Interviewer: The target is a histidine phosphatase family protein from an Alphaproteobacteria bacterium: MDLPFDTTRRRRIHLMRHAEADYFDAAGNRASDPRLVPLTARGRDEAAAMDALMADLPLDRVICSGLPRTIETASPHAARRFIPLEIVPALEEIRGGTPQSRQSLSPADYAYGFFRAHEPDARFAGGERYADFLARVAPAFDAILADLAWSNILIVAHGGVNRAILAHLFGLGLQHLAMFEQDSACLNVIDIDSDRDTGEIRRRVIRALNMTAHDPVKESLRWLTMEGMVRRAMAASSES

The starting design is a 77-residue minibinder: MKKYSAKEVYELRYDYYKKLDKLNGKYGKAFVIALKYLLDLFLEELEESGGDDPELIEKFVYNFFATVKKFLEKFRR

A model of the two together, with the target as the first chain:
Amino acid sequence: MDLPFDTTRRRRIHLMRHAEADYFDAAGNRASDPRLVPLTARGRDEAAAMDALMADLPLDRVICSGLPRTIETASPHAARRFIPLEIVPALEEIRGGTPQSRQSLSPADYAYGFFRAHEPDARFAGGERYADFLARVAPAFDAILADLAWSNILIVAHGGVNRAILAHLFGLGLQHLAMFEQDSACLNVIDIDSDRDTGEIRRRVIRALNMTAHDPVKESLRWLTMEGMVRRAMAASSES
Amino acid sequence: MKKYSAKEVYELRYDYYKKLDKLNGKYGKAFVIALKYLLDLFLEELEESGGDDPELIEKFVYNFFATVKKFLEKFRR
């Protein structure tokens, strides 16, 4: 949208986290590869609720990380608009460590790791360094932003990725990742005003953060997402 | 509409399901389920929106396989 007050054009970023995925099988055992898990039945309902809210919105591009849960969440948006679902692998979630590298981590180390992302050599669950994670996500996002051909985009990614994009886009650091909670199937809306001639970004405006169609006022969402993951993991271990 | 009879859509879905099922052993069940879901959604939108435009079918198939191709490039690294 060309603005009438200066030489800028407004573009809109819809930044979404995938809907709820099932990191545990029907027997309560951990999935062998947590990167390859599908959406839960509840996750599909969450994704459908957001798809319904966004059905009439214009979208020029639909992007996901390529992990199955992001493909499932993004698919209705791409199909409805007759556009391809683009895959950007650099937007894959921060990687946790091996079971061996995680053996010494306490429940608190798992639940609150994002609050310590700024500490020297900090790693997510014994795996990828938070600094390395930001260093791969930020350039991938900047490349999307540098392409001036689109006006309205949907990016379906992950809780860590969305935190990294928000922190990066607003000139924040690793110490700010934790403040951006990202519930399953949440939507963030950001407006970017760029000069029509030079492409220089003049304004960045948050219009929505962590909005959920299934629970708009967070009435039932009382646990942080990582707290919920730890609680499920502890429950699964106590049964075996 | 005339190019996209219910029988033709059924056969198209069946052929692509068979091709996607061949990926199951390499890439896991969750990817195959996700790609089948995307395929089904494209075919449903095609039936509702453009059943009489043969160029629209080619665009849907192209966009779906462009997605699959980009996904598979991940495994060349």
């Amino acid at each position: 949208m060309d603005l009438p007050f200066d030489t800028t054009r407004r573009r809109r970023i819809h930044l979404m986290r995938h809907a709820e995925a099932d990191y545990f099988d029907a027997a309560g055992n951990r999935a062998s590869d947590p990167r390859l898990v599908p959406l839960t039945a509840r996750g599909r309902d969450e994704a459908a609720a957001m798809d319904a809210l966004m059905a009439d919105l214009p979208l020029d591009r639909v992007i996901c990380s390529g992990l199955p849960r992001t493909i499932e969440t993004a698919s209705p948006h791409a199909a409805r608009r007759f556009i391809p679902l683009e895959i950007v692998p650099a937007l894959e979630e921060i990687r946790g460590g091996t079971p061996q590298s995680r053996q010494s981590l306490s429940p608190a180390d798992y639940a609150y790791g994002f609050f310590r992302a700024h500490e020297p050599d900090a790693r997510f669950a014994g795996g990828e360094r938070y600094a390395d994670f930001l260093a791969r996500v930020a350039p991938a996002f900047d490349a999307i932003l540098a392409d001036l051909a689109w006006s309205n985009i949907l990016i379906v990614a992950h809780g860590g990725v969305n935190r990294a994009i928000l922190a990066h886009l607003f000139g924040l650091g690793l110490q700010h990742l934790a403040m951006f909670e990202q519930d399953s199937a949440c939507l963030n809306v950001i407006d970017i005003d760029s000069d029509r001639d030079t492409g220089e970004i003049r304004r960045r405006v948050i219009r929505a953060l962590n909005m959920t169609a299934h629970d708009p006022v967070k009435e039932s969402l009382r646990w942080l997402t990582m707290e919920g993951m730890v609680r499920r993991a502890m429950a699964a271990s106590s049964e075996s | 509409m005339k190019k996209y009879s219910a029988k033709e859509v059924y056969e198209l879905r069946y052929d692509y399901y068979k091709k996607l099922d061949k990926l199951n052993g390499k890439y896991g069940k969750a990817f195959v389920i996700a790609l089948k879901y995307l395929l089904d959604l494209f075919l449903e939108e095609l039936e509702e929106s453009g059943g009489d435009d043969p160029e629209l079918i080619e665009k849907f198939v192209y966009n779906f396989f462009a997605t699959v191709k980009k996904f598979l490039e991940k495994f060349r690294r």

Which site are we discussing?

Designer: A target surface combining helical residues, including L36 and much of P68 to R80, with the loop and strand from F82 to E92. Every structure here is a model, and every binding outcome a prediction drawn from it. The starting design, our current lead, has no reliable pose.

Interviewer: The first mutant is L38A+K74Y, in binder helices 2 and 3. How does it fare?

Designer: Predicted affinity falls. It trims a leucine and trades a charge for an aromatic ring, but neither design docks convincingly, so contacts offer no explanation.

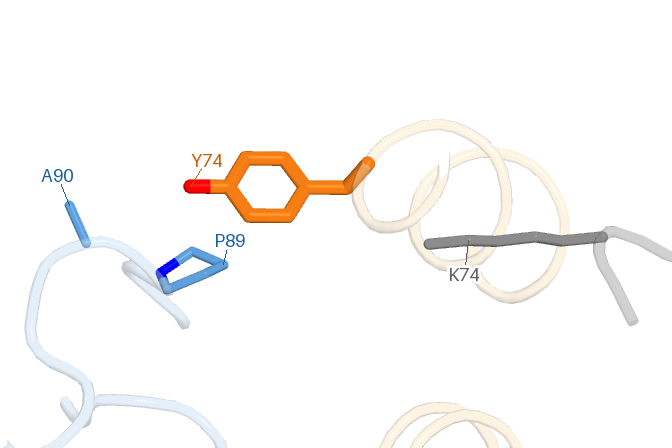
K74Y near target P89 and A90, with the old side chain gray, the new one orange and target residues blue. Dashes in these pictures mark polar contacts in a single prediction; the text counts only contacts that most of the models share.

Interviewer: And T67I, in helix 3?

Designer: Computed binding goes down. Isoleucine removes threonine's hydroxyl, though without a trustworthy pose I cannot name a lost partner.

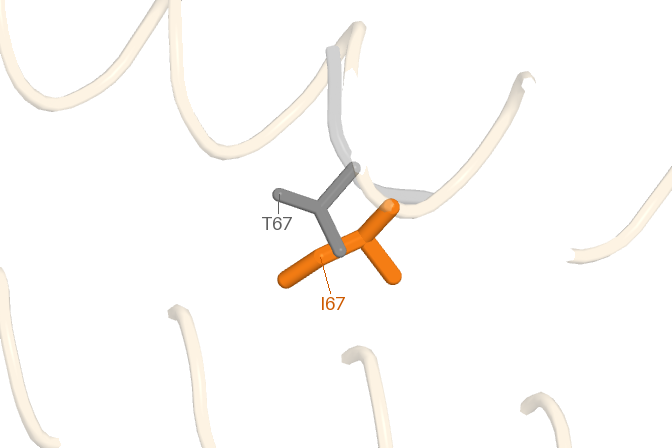
T67I, with no target residue close enough to draw.

Interviewer: What about Y27E, in helix 2?

Designer: It scores below the current lead. An acid replaces a ring, but the binder's placement remains too uncertain to say why that matters.

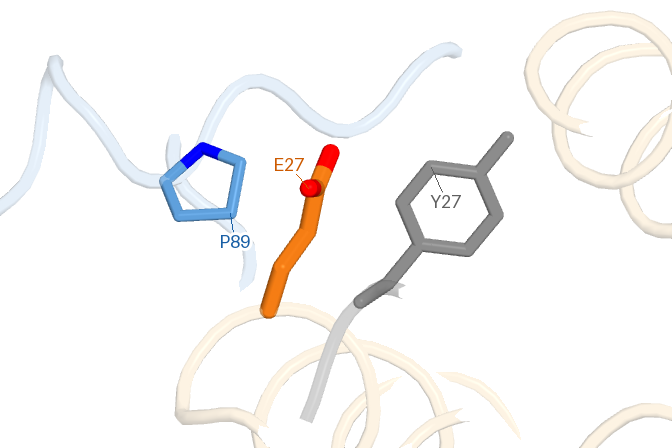
Y27E near target P89.

Interviewer: F31S+G51P+K70N spans helix 2, a loop and helix 3. What happens?

Designer: Predicted affinity rises sharply, making this the current lead. A defined pose appears: S31 grazes target L36 and P68, while N70 rests against target I87 and hydrogen-bonds to its backbone. P51 makes no lasting contact, though proline may stiffen the loop. No single swap can take the credit.

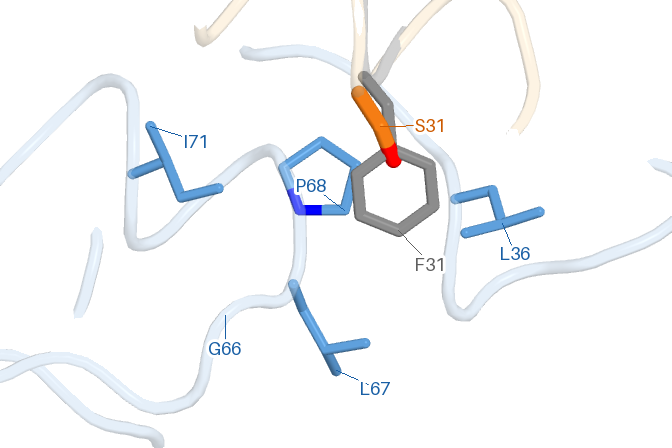
F31S with target L36, P68 and I71.

Interviewer: From there, A66E in helix 3?

Designer: Computed binding goes far down, and the pose becomes uncertain. A66 has no consistent target partner, so the contacts don't explain why a longer, charged side chain costs so much here.

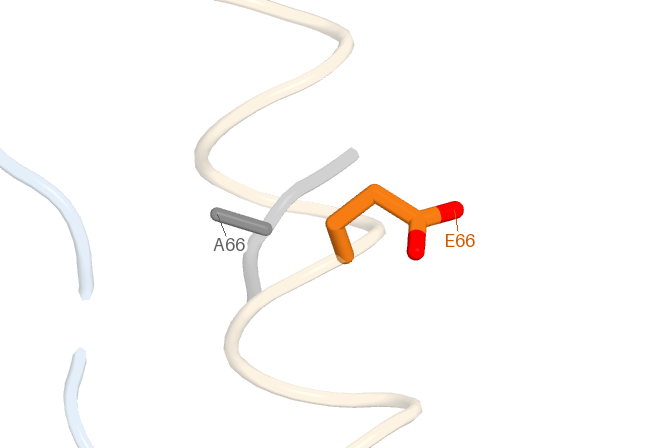
A66E, with no target residue close enough to draw.

Interviewer: How about L41Q, in helix 2?

Designer: Predicted affinity falls steeply. L41 lies against target S75 and P76, whereas the mutant has no dependable pose. A polar amide probably suits that proline ring less well than leucine does.

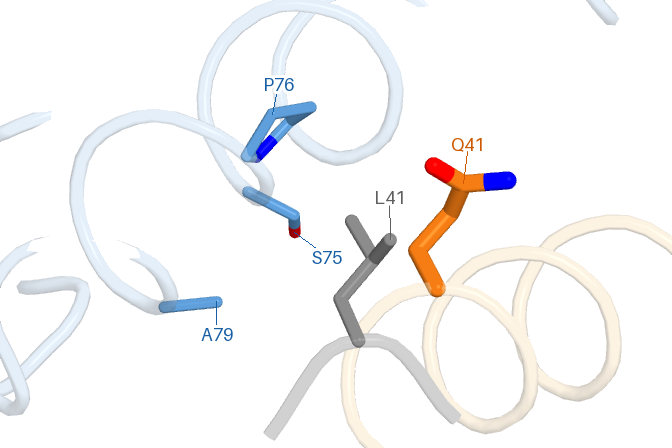
L41Q with target S75, P76 and A79.

Interviewer: And L38K+F42L+E45Y, along the same helix?

Designer: It scores far below the current lead. L38 covers target S75 and L85, F42 meets target A78 and A79, and E45 touches target R80 and F82. The mutant no longer docks clearly. Putting lysine into nonpolar packing is one plausible cause, but any of the swaps could contribute.

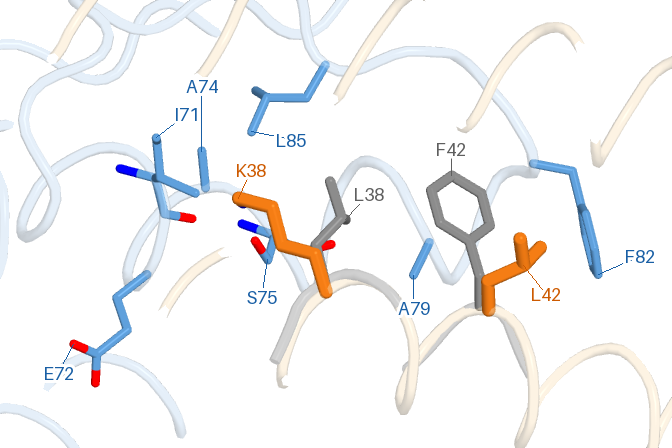
L38K+F42L with target S75, A79, F82 and L85.

Interviewer: What does F71Y do in helix 3?

Designer: Computed binding goes down sharply. Binder F71 nestles against target I71 and I87, and adding just a hydroxyl unsettles the pose. Those isoleucines may leave it neither room nor a hydrogen-bond partner.

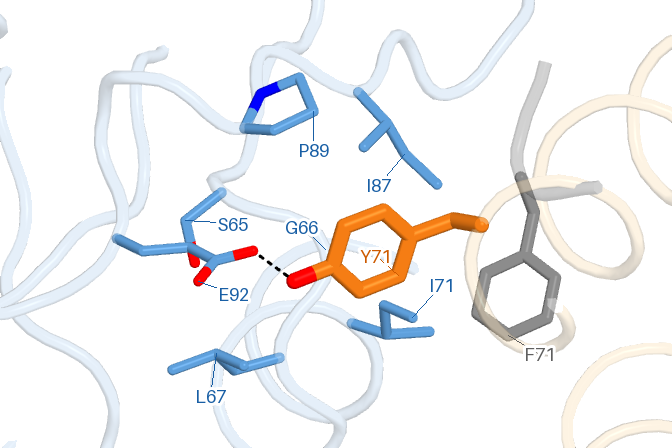
F71Y with target I71 and I87.

Interviewer: Back in helix 2, L41M+F42V?

Designer: Predicted affinity falls a long way. The packing of L41 on target S75 and P76, and of F42 on target A78 and A79, gives way to an uncertain pose. Both replacements are hydrophobic, so shape probably matters too.

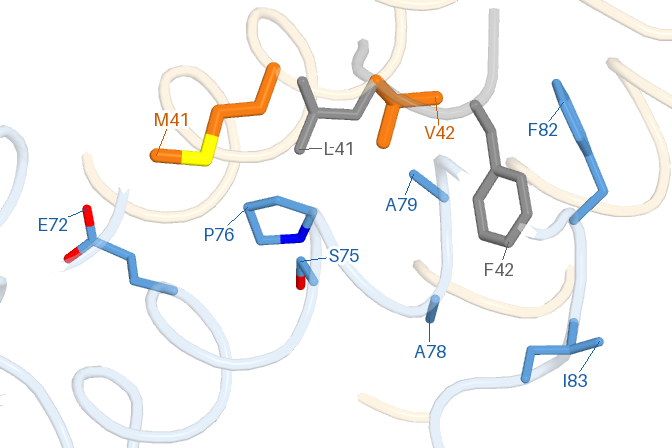
L41M+F42V with target S75, P76, A78 and A79.

Interviewer: And N63A, in helix 3?

Designer: Computed binding goes up, and this becomes the current lead. Alanine gives up a hydrogen bond to the backbone of target F82 but still touches target I83 and P84. Binder Y62 and A66 now reach P84 too, while binder Y37 leaves target P76. The smaller side chain may let helix 3 settle closer.

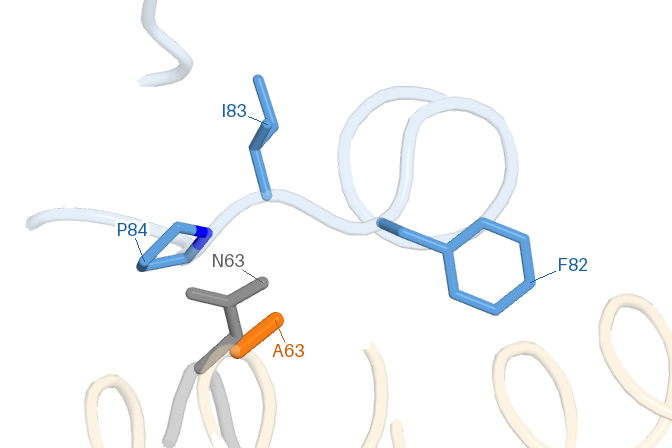
N63A with target F82, I83 and P84.

Interviewer: What about N70L, farther along that helix?

Designer: The mutant scores far below the current lead, with no clear pose. Leucine cannot reproduce N70's hydrogen bond to the backbone of target I87, which suggests this strand edge needs a polar partner.

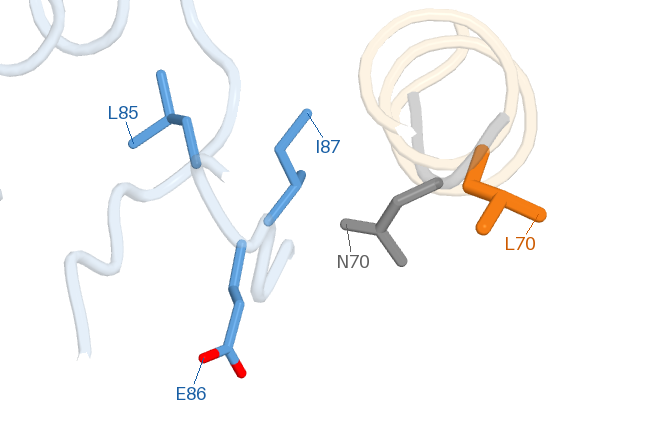
N70L with target L85, E86 and I87.

Interviewer: And F42W+L46A, in helix 2?

Designer: Predicted affinity falls heavily. F42 fits against target A78, A79 and F82, with L46 also on F82, and the mutant cannot be placed reliably. Tryptophan may crowd the site, alanine may leave a gap, or both.

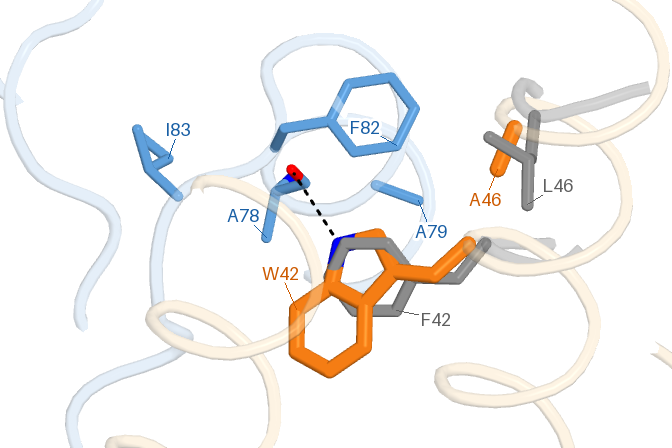
F42W+L46A with target A78, A79, F82 and I83.

Interviewer: How does A6M+K74Y fare, in helices 1 and 3?

Designer: It scores above the current lead and replaces it. Position 6 stays off the target. K74 touches only target P89, whereas Y74 spreads across target G66, I87 and P89 and hydrogen-bonds to target E92. Binder N70 shifts its backbone bond from target I87 to L85, amid other gains and losses. Tyrosine looks the likelier contributor, though it is not isolated, and its earlier outing included L38A on an undocked design.

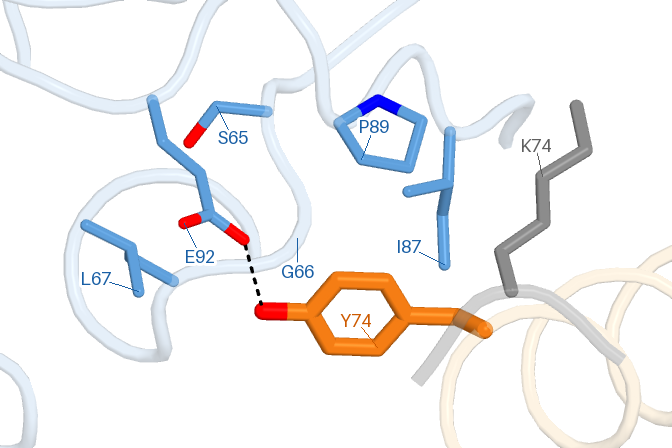
K74Y with target G66, I87, P89 and E92.

Interviewer: Then L35V+T67M, in helices 2 and 3?

Designer: Computed binding goes down. Position 35 only brushes target I71 either way. Methionine loses T67's hydrogen bond to the backbone of target L85, and binder A63 slips off target F82 and I83. The missing hydroxyl is a reasonable suspect.

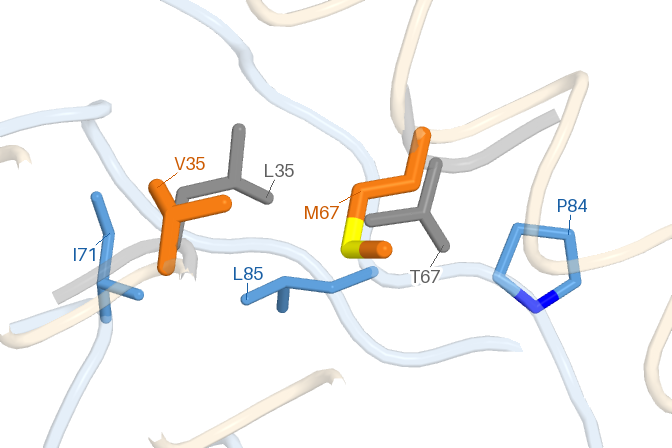
L35V+T67M with target I71, P84 and L85.

Interviewer: And L12I+E45A, in helices 1 and 2?

Designer: Predicted affinity is essentially unchanged, so the current lead stays. Position 12 has no regular target contact before or after. A45 keeps target F82 but loses A79 and R80, suggesting those glutamate contacts add little.

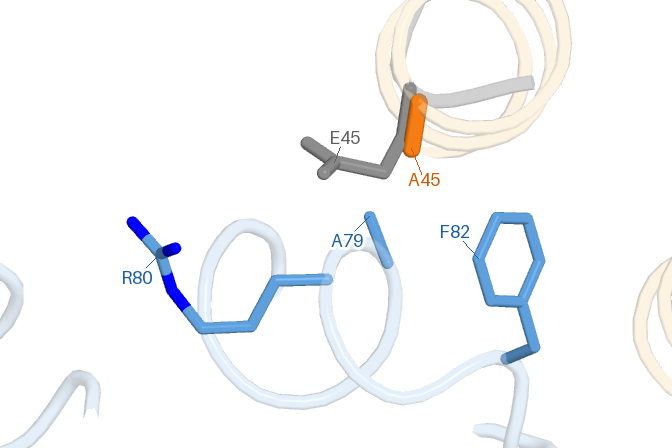
E45A with target A79, R80 and F82.

Interviewer: What about L46R+Y62M, in helices 2 and 3?

Designer: It scores far below the current lead. Arginine still touches target F82, but brings charge to a nonpolar contact, and methionine loses Y62's packing on target P84. Either could be responsible.

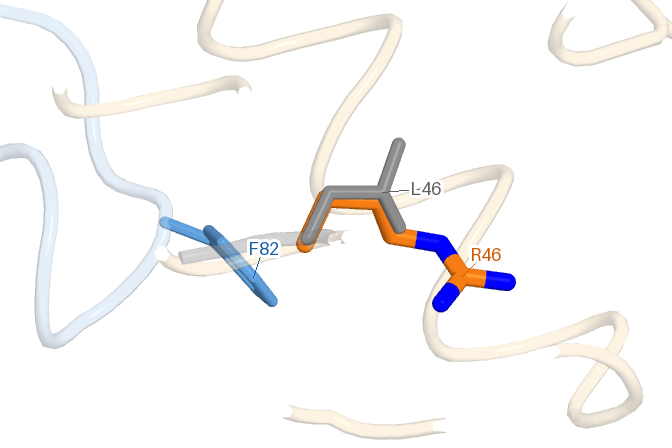
L46R with target F82.

Interviewer: And Y27E+A66E, in those same helices?

Designer: Predicted affinity rises, giving a new current lead. E27 meets target L36, where Y27 has no stable contact. E66 keeps alanine's contact with target P84, while binder F71 loses target I71 and L85. Each swap alone scores below an earlier lead, so the background or the pairing seems to matter, but the contacts don't reveal how.

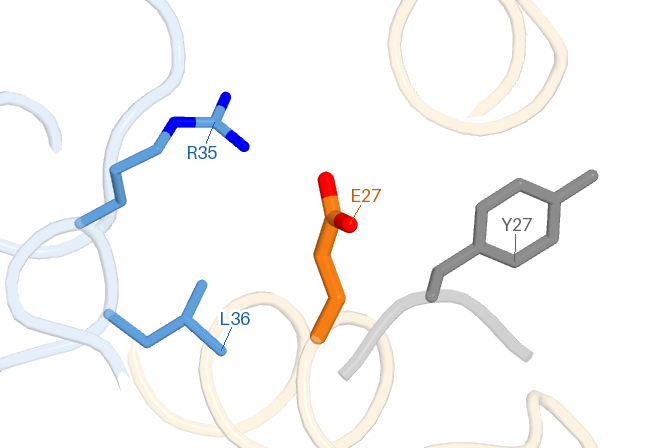
Y27E with target R35 and L36.

Interviewer: Which design comes out best overall?

Designer: That one, with computed binding far above the start and a confidently modeled interface. It carries A6M+Y27E+F31S+G51P+N63A+A66E+K70N+K74Y.

Its sequence is: MKKYSMKEVYELRYDYYKKLDKLNGKEGKASVIALKYLLDLFLEELEESGPDDPELIEKFVYAFFETVKNFLEYFRR

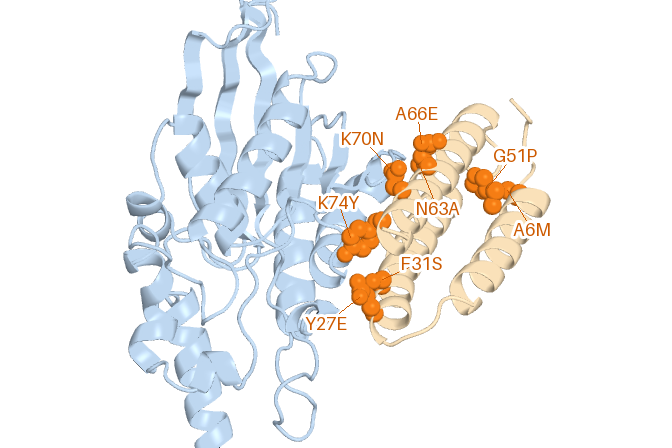
The final complex, with the target pale blue, the binder pale orange and side chains differing from the start as orange spheres.

Interviewer: So what does this target want from a binder?

Designer: The predictions favor well-fitted nonpolar side chains along binder helix 2: L38 and L41 over target S75, P76 and L85, and F42 and L46 around target F82. On helix 3, they favor small A63 and aromatic Y62 beside target P84, with polar T67 and N70 bonding to the backbone of target L85. Y74 supplies a ring for target P89 and a hydroxyl for target E92, which also forms a salt bridge with binder R77. Position 45 appears tolerant of alanine, while the glutamates at 27 and 66 depend on context.

They disfavor glutamine at 41, tyrosine at 71 and hydrophobic replacements at 67 or 70. Charge at 38 or 46 and resizing F42 also look risky, though those swaps appear only alongside others.